Q: The target is bacterial Stage V sporulation protein S: METLKVSSKSNPNKVAGAIVGSLNKNEKLEIQAIGAGAVNQASKALAVARRFLAEEGKDLYAVPGFIEVEIDGETRTGITFRVYLTKKKAE

The starting antibody Fv is: VH: QITLKESGPTLVKPTQTLTLTCTFSGFSIDDIQVVASWIRQPPGKALEWLASIFVFDYKVNNPSLKSRLTVTKDTSKNQVVLTMTNMDPVDTATYYCARSVWDFVSDIDFDIWGQGTLVTVSS VL: DIQMTQSPSSLSTSVGDRVTITCRASQDISSYLAWYQQKPGKAPKLLIYAADSLHSGVASRFSGSGSGTDFTFTISSLQPEDVATYFCQQWDDFPRTFGQGTKLEIK

Co-folded model of the target and the binder:
Amino acid sequence: METLKVSSKSNPNKVAGAIVGSLNKNEKLEIQAIGAGAVNQASKALAVARRFLAEEGKDLYAVPGFIEVEIDGETRTGITFRVYLTKKKAE
Amino acid sequence: QITLKESGPTLVKPTQTLTLTCTFSGFSIDDIQVVASWIRQPPGKALEWLASIFVFDYKVNNPSLKSRLTVTKDTSKNQVVLTMTNMDPVDTATYYCARSVWDFVSDIDFDIWGQGTLVTVSS
Amino acid sequence: DIQMTQSPSSLSTSVGDRVTITCRASQDISSYLAWYQQKPGKAPKLLIYAADSLHSGVASRFSGSGSGTDFTFTISSLQPEDVATYFCQQWDDFPRTFGQGTKLEIK
């Protein structure tokens, strides 16, 4: 499963492009975010990606989880989003 | 050491199609957290972003250039290719490729640029 | 499209002086602003990203500040090698857009 890192400085539109590219290829993706600011930017990027996918008749859903990562020798707890491609349902 | 290098013709006649190639060395463009972009600079004028290409060929083009632009990625050659149709003298510029990257702590737009290639469009 | 307006368009000052360049966005761009240095015949070089973050390998005399619509780039003590044109760039939205540049010269 492809992994995509997000920071509190990440631009949602840029990250959304990577989300859409990955979902269109592999139908699934894991996003990893350390800290509240990064989780906020990941959530915004998912919302932007939904708008891009809607133009293709597609949608996504995400399942949150925990991850531990090492940054500069320190273990940090983060949030994951496991993201799955789906078809856009009719309203 | 990471380098980007633009290659292609330096003189193009009006109405012709321009094809430029950007070759990446020391870094793979087959990375989910890497974006490749084309930017141009007319002599003495501001820089203008043309297009960006993401992992697995997702792309965003400058709407002011509409359907004139095609950007493709050849990951086996570590190259990105710009095609621009119906060239006009106003398209005379230095054309750059650049990369964008991000990780857990930073997000950096256009952190590394190629040296640029001047393309002159004239009769 | 987000317009970026720089001020001044040119500046002439002395070695050791403090240099200030401003950049104004036509709409709120949060902190998604970068500063580049460009010498004649050369590609732009990234100095500052995210409004105030110093890019790796860039001298500490360079700094940036601001958020929203008004941004400032500062050279604390001008050096001879800092003669160049400086550009701001927003990366809040597509299309990415650049300021027209500020040409910096030494008296």

A: All the structures and binding effects discussed here are predictions, and none is a measurement.

Q: Numbering each chain sequentially, with H: for heavy, L: for light and no prefix for the target, which direction does predicted binding move with tryptophan H:102 to tyrosine?

A: Nowhere; it stays flat. In CDR-H3, H:Trp102 rests against target Leu4, Lys14, Val15 and Ala18 and hydrogen-bonds to the Lys5 backbone. Tyrosine keeps the first three contacts, while H:Phe56 picks up Glu2. A smaller aromatic ring seems adequate, but the starting design remains the baseline.

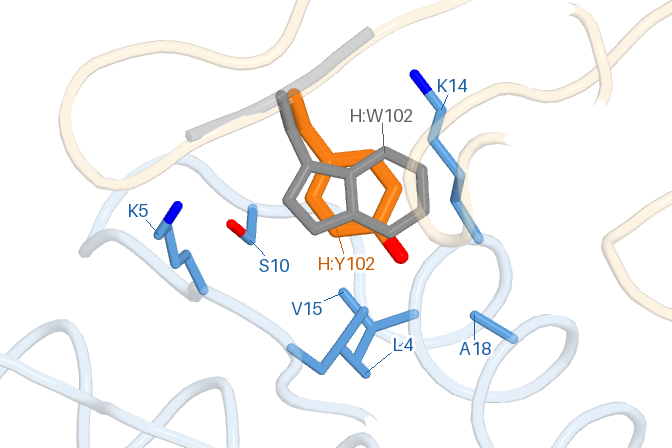
Tryptophan H:102 (gray) to tyrosine (orange), with target residues including Leu4, Lys14 and Val15 in blue. Each close-up shows one of several predicted models, with close polar atoms joined by dashes; the text goes by what most predictions agree on, which may be fewer bonds.

Q: Would the antibody bind better or worse after tryptophan H:102 to valine?

A: Worse, by prediction. Valine reaches only Lys14 and Val15, and H:Gln33 loses its hold on Leu4 and Lys5. New backbone hydrogen bonds from H:Val101 to Lys14 and H:Phe104 to Ser7 do not compensate. Since tyrosine is tolerated, the position probably needs a ring's reach.

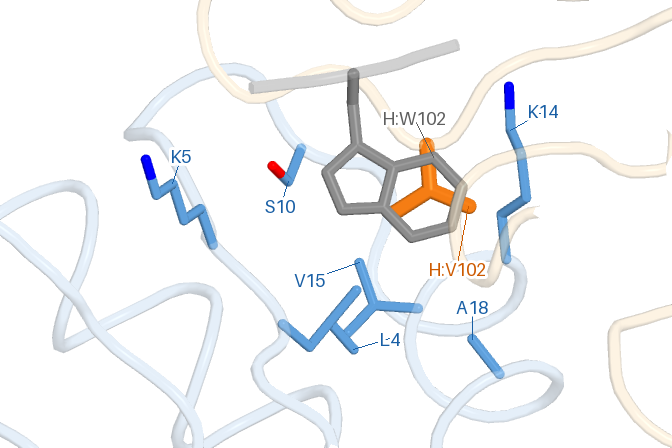
Tryptophan H:102 to valine, beside target Leu4, Lys5, Lys14 and Val15.

Q: Does replacing phenylalanine H:54 with methionine tend to improve or spoil binding?

A: It tends to spoil predicted binding. This CDR-H2 position touches Lys14 and Gly17 on a target helix with either side chain, though L:Phe94 loses contact with Asn13. The contacts explain little; a flat ring may cover the glycine better than a flexible chain does.

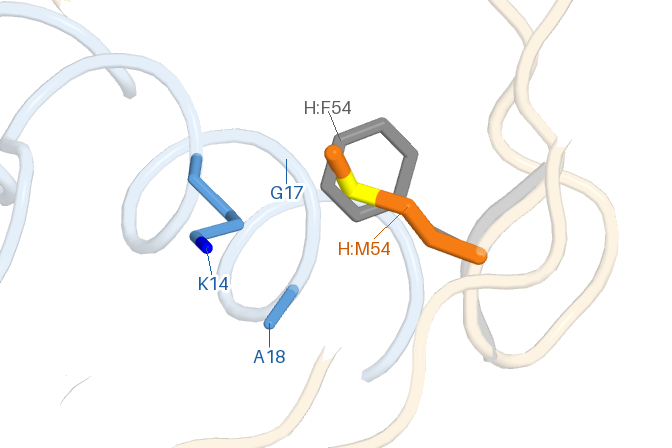
Phenylalanine H:54 to methionine, with target Lys14, Gly17 and Ala18.

Q: Which way does binding move with phenylalanine H:104 to tryptophan?

A: It is predicted to stay level. Both rings lie against Lys5, Gln32 and Ile34, where CDR-H3 meets the target's strands. Tryptophan loses Ile71 and finds no new partner for its extra bulk.

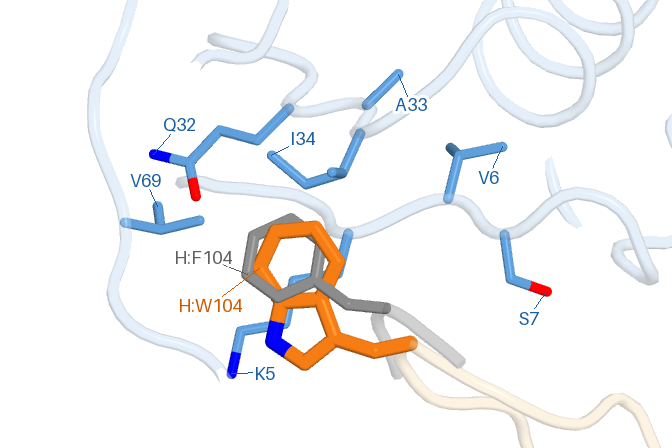
Phenylalanine H:104 to tryptophan, near target Lys5, Gln32 and Ile34.

Q: Would binding be better or worse after phenylalanine L:94 to tryptophan?

A: Better, as modelled, and this variant becomes the baseline. The CDR-L3 phenylalanine simply leans on Asn13, whereas tryptophan, with its ring NH, hydrogen-bonds to that residue's backbone. L:Arg96 also gains a bond to Asn11 and no longer sits close to the like-charged Lys14. The tryptophan's new bond is a plausible source of the gain.

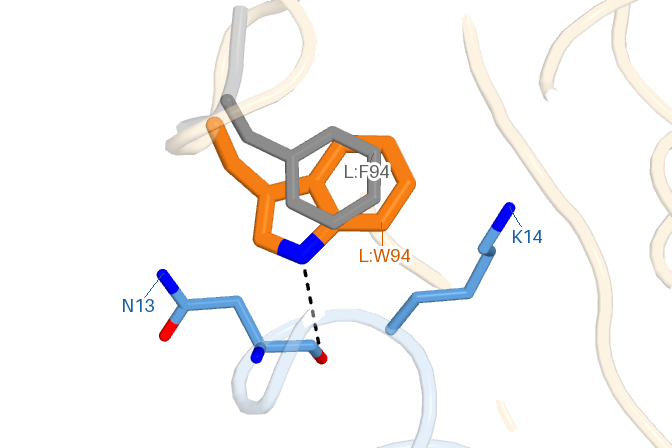
Phenylalanine L:94 to tryptophan, beside target Asn13 and Lys14.

Q: Does aspartate L:93 to arginine improve binding or spoil it?

A: It seems to do neither in the predictions. The aspartate in CDR-L3 hydrogen-bonds to Asn13, which arginine only grazes, and L:Arg96 loses its bond to Asn11. Neither bond appears essential.

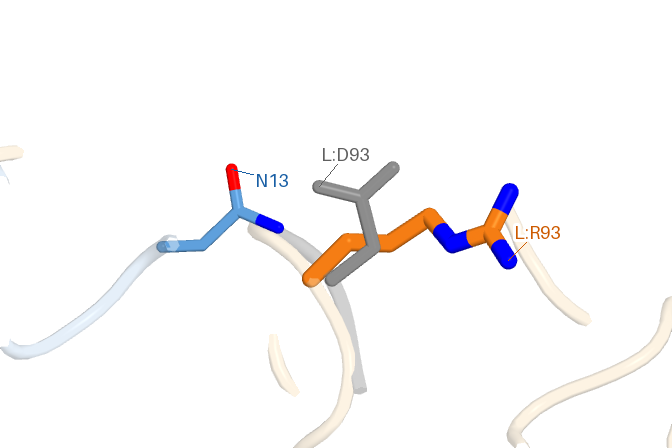
Aspartate L:93 to arginine, next to target Asn13.

Q: Where does binding go with aspartate L:92 to glutamine?

A: Nowhere, according to the model. This residue bonds to Asn11 and Asn13 through its backbone, which glutamine supplies equally well. Elsewhere, the H:Ile108 backbone gains a bond to Lys14, and L:Arg96 lets go of Asn11.

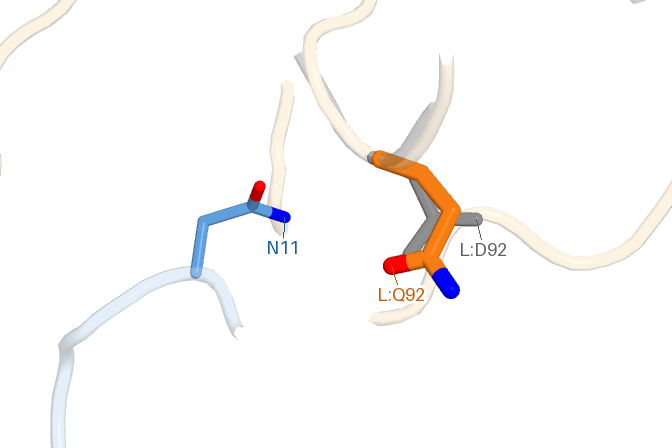
Aspartate L:92 to glutamine, next to target Asn11.

Q: Would the antibody bind better or worse after phenylalanine H:104 to tyrosine?

A: Neither; binding is expected to be similar. Tyrosine keeps the baseline's contacts with Lys5, Gln32, Ile34, Val69 and Ile71 and adds a hydrogen bond to Gln32. That bond may only repay the cost of taking the hydroxyl out of water.

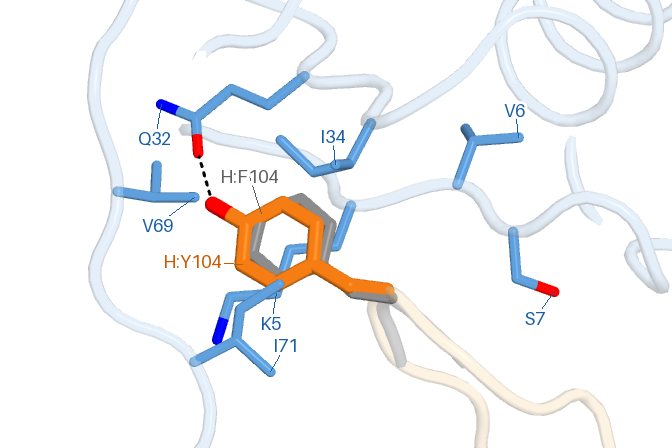
Phenylalanine H:104 to tyrosine, among target Lys5, Gln32, Ile34, Val69 and Ile71.

Q: Does the replacement of aspartate H:107 with serine help or harm?

A: It harms predicted binding. This CDR-H3 aspartate forms a salt bridge with Lys14, bonds to the Asn11 backbone and touches Ser10. Serine instead touches Lys9 and offers Lys14 only an uncharged hydrogen-bond partner. H:Val35 also loses Lys14. The missing charge probably matters most, and new bonds from L:Trp94 and L:Arg96 to Asn13 do not make up the loss.

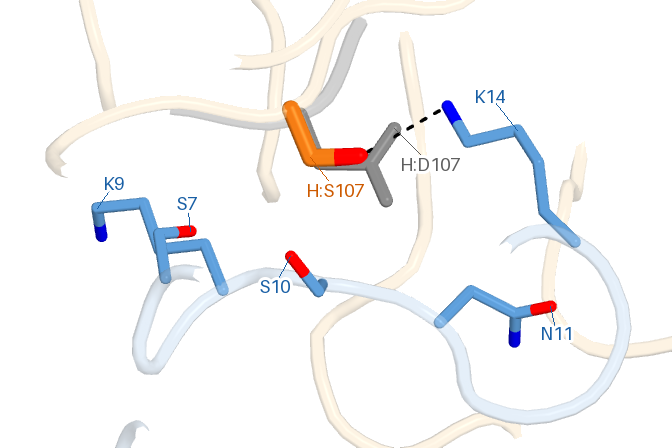
Aspartate H:107 to serine, with target Lys9, Ser10, Asn11 and Lys14.

Q: Which direction does binding move with arginine L:96 to histidine?

A: The prediction stays flat. Histidine gives up the hydrogen bond to Asn11 and makes no lasting contact with the target, while H:Ile32 slips off Thr3. This fits the earlier variants that lose the arginine's bond without penalty.

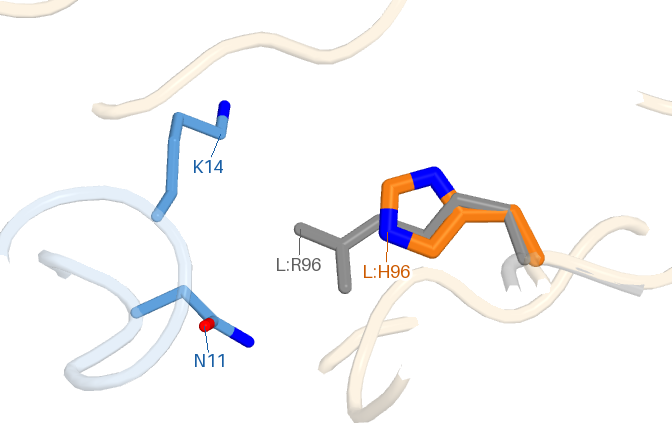
Arginine L:96 to histidine, near target Asn11 and Lys14.

Q: Is binding better or worse after phenylalanine H:54 to threonine?

A: Far worse, by prediction. In the baseline, the ring covers Lys14, Gly17 and Ala18, whereas threonine scarcely reaches the last two. Glycine and alanine protrude little from the helix, so the antibody probably has to supply the bulk. With methionine also falling short, both size and shape seem to count.

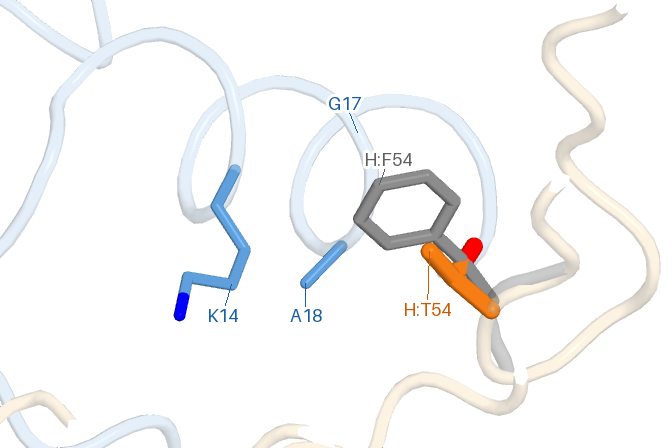
Phenylalanine H:54 to threonine, facing target Lys14, Gly17 and Ala18.

Q: Does valine H:105 to tyrosine tend to improve or spoil binding?

A: Neither, as computed. The CDR-H3 valine only brushes Ser7 and Lys9, while tyrosine reaches Ile71 and hydrogen-bonds to Arg76. The contacts do not explain why this brings no benefit.

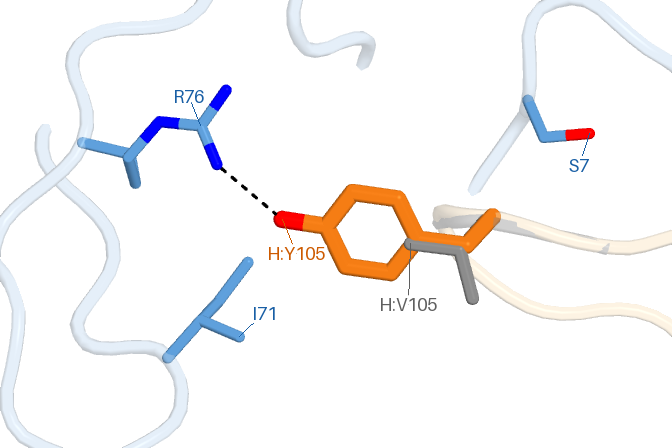
Valine H:105 to tyrosine, with target Ser7, Ile71 and Arg76.

Q: Which way does binding go with tyrosine L:32 to isoleucine?

A: Downward, in the model. The CDR-L1 tyrosine lies along Ser10 and Asn11 in a target loop and hydrogen-bonds to Gln41 and the Ser10 backbone. Isoleucine, shorter and without a hydroxyl, keeps only a faint contact with Asn11, which likely explains the drop. Around Asn13, L:Trp94 and L:Arg96 gain bonds as L:Asp93 loses one.

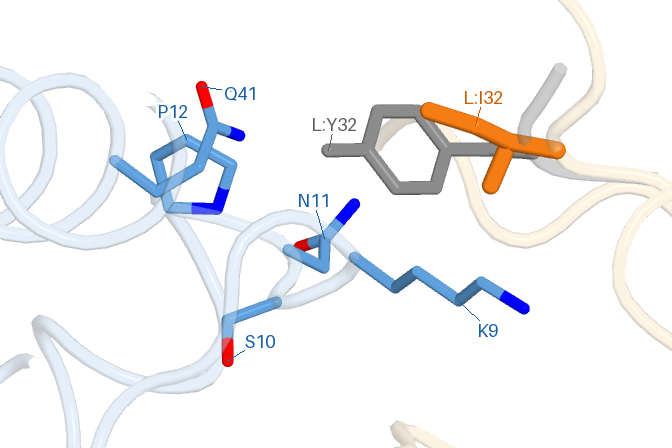
Tyrosine L:32 to isoleucine, beside target Ser10, Asn11 and Gln41.

Q: Would the antibody bind better or worse after valine H:60 to phenylalanine?

A: Better, the prediction says, so this replacement joins L:Trp94 in the baseline. The CDR-H2 valine has no consistent target contact, but phenylalanine extends to Gly17 and Phe52, both in helices. H:Ser100 also meets Lys14, while H:Ile32 leaves Thr3. Covering more nonpolar surface is the likely benefit, and valine has no contact to forfeit.

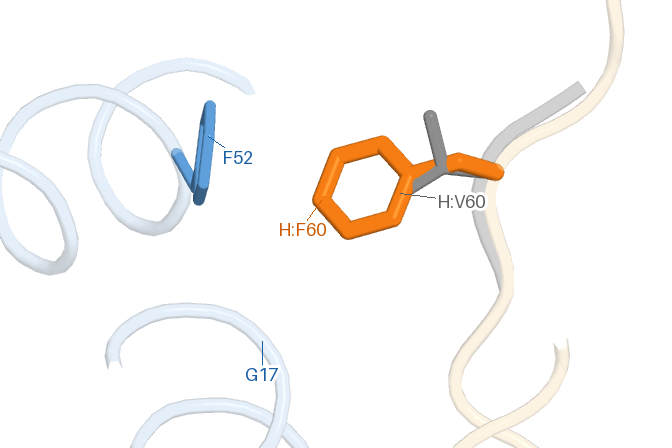
Valine H:60 to phenylalanine, with target Gly17 and Phe52.

Q: Does phenylalanine H:56 to isoleucine improve or spoil binding?

A: It is expected to spoil it. This CDR-H2 ring spans Gly21, Ser22 and Lys25 along the target helix. Isoleucine keeps the first two but misses Lys25, and H:Ser100 loses Lys14. Hydrophobicity alone seems insufficient without the reach of a ring.

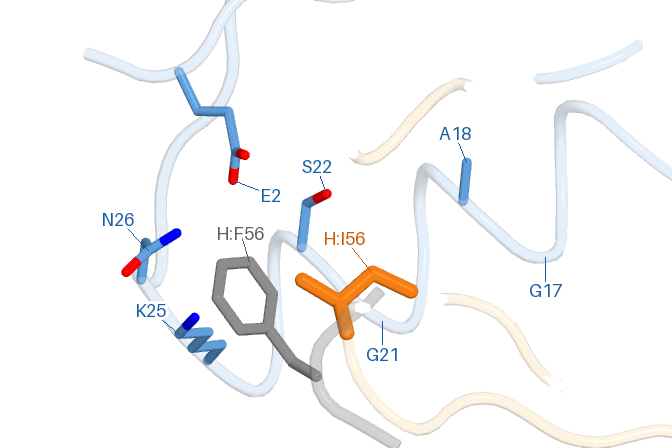
Phenylalanine H:56 to isoleucine, near target Gly21, Ser22 and Lys25.

Q: Which direction does binding move with aspartate L:93 to isoleucine?

A: Predicted binding holds steady. The hydrogen bond to Asn13 gives way to a glancing contact, as it does with arginine. Acidic, basic and nonpolar side chains all fare similarly, which suggests a permissive position.

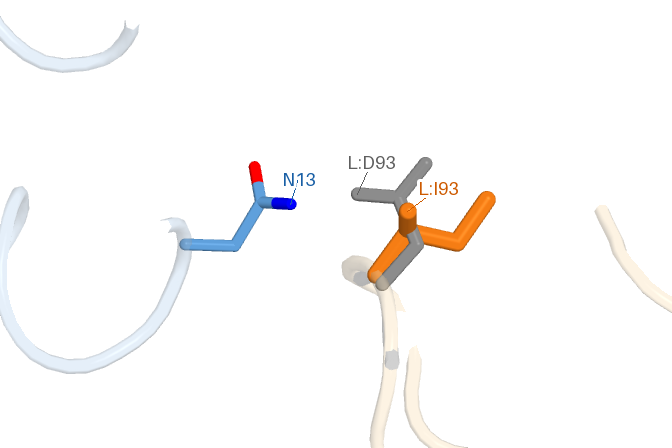
Aspartate L:93 to isoleucine, next to target Asn13.

Q: Would binding be better or worse after tyrosine L:32 to aspartate?

A: Worse, as modelled. Aspartate hydrogen-bonds to Asn11 but gives up the bonds to Ser10 and Gln41 and the ring's packing from Ser10 to Pro12. H:Ser100 loses Lys14, although L:Trp94 and L:Arg96 gain bonds to Asn13. Taken with isoleucine, this suggests that the site wants a ring and a polar tip together.

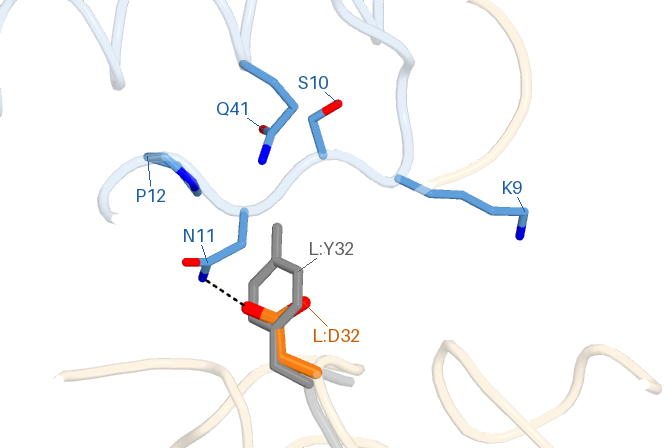
Tyrosine L:32 to aspartate, beside target Ser10, Asn11, Pro12 and Gln41.

Q: Does phenylalanine H:56 to histidine tend to improve or spoil binding?

A: It tends to improve predicted binding, and the replacement enters the baseline. Histidine keeps Gly21 and Lys25, drops Ser22, and both touches and hydrogen-bonds to Glu2. H:Ile32 also reaches Glu2, while H:Phe60 loses Gly17. Histidine probably succeeds by preserving the flat ring that isoleucine lacks while adding a nitrogen that can bond to the glutamate.

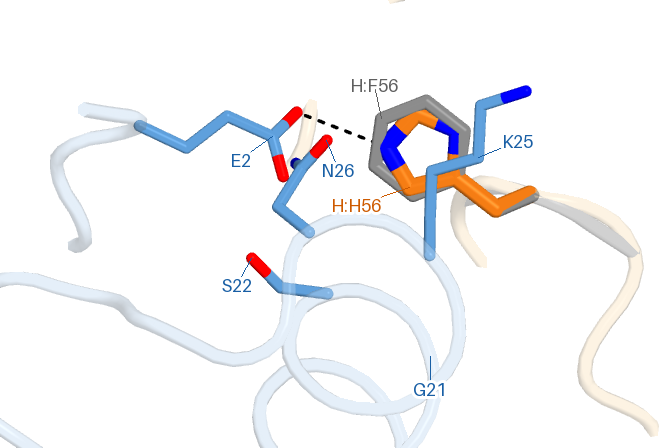
Phenylalanine H:56 to histidine, with target Glu2, Gly21 and Lys25.

Q: Which variant ranks best overall?

A: The one combining phenylalanine L:94 to tryptophan, valine H:60 to phenylalanine and phenylalanine H:56 to histidine. It is predicted to bind far better than the starting design, and its interface is modelled with confidence.

Its sequence is: VH: QITLKESGPTLVKPTQTLTLTCTFSGFSIDDIQVVASWIRQPPGKALEWLASIFVHDYKFNNPSLKSRLTVTKDTSKNQVVLTMTNMDPVDTATYYCARSVWDFVSDIDFDIWGQGTLVTVSS VL: DIQMTQSPSSLSTSVGDRVTITCRASQDISSYLAWYQQKPGKAPKLLIYAADSLHSGVASRFSGSGSGTDFTFTISSLQPEDVATYFCQQWDDWPRTFGQGTKLEIK

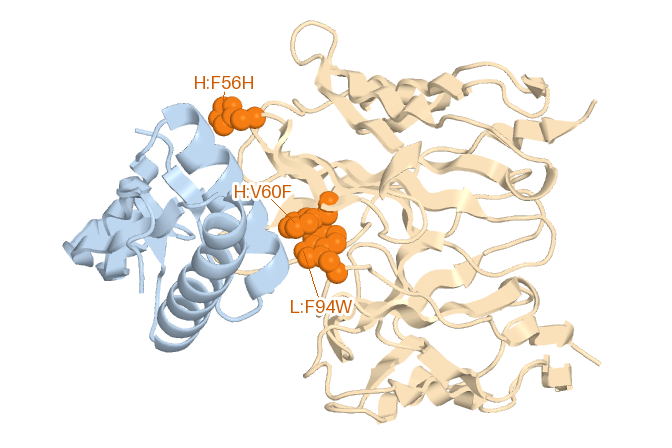
The whole final complex, with the target pale blue, the antibody pale orange and the side chains that differ from the start as orange spheres.

Q: What does this target want from a binder?

A: The predictions favor rings along the target helix that runs through Lys14 to Lys25. That means phenylalanine at H:54 over Gly17 and Ala18, tryptophan or tyrosine at H:102 by Leu4 and Val15, and phenylalanine at H:60 reaching the nearby Phe52. Where polar partners are available, they favor rings that also hydrogen-bond: histidine at H:56 for Glu2, tryptophan at L:94 for the Asn13 backbone, and tyrosine at L:32 for Ser10 and Gln41. They also favor negative charge beside Lys14, supplied by H:Asp107 and by H:Asp109, which no variant tests.

The replacements to avoid, on these predictions, are those that remove the ring at H:54, H:56, H:102 or L:32, or the charge at H:107, with threonine at H:54 especially costly. There is more freedom at L:92, L:93, L:96 and H:105, and among aromatic residues at H:104, but an extra hydrogen bond at those last two positions does not by itself raise predicted binding.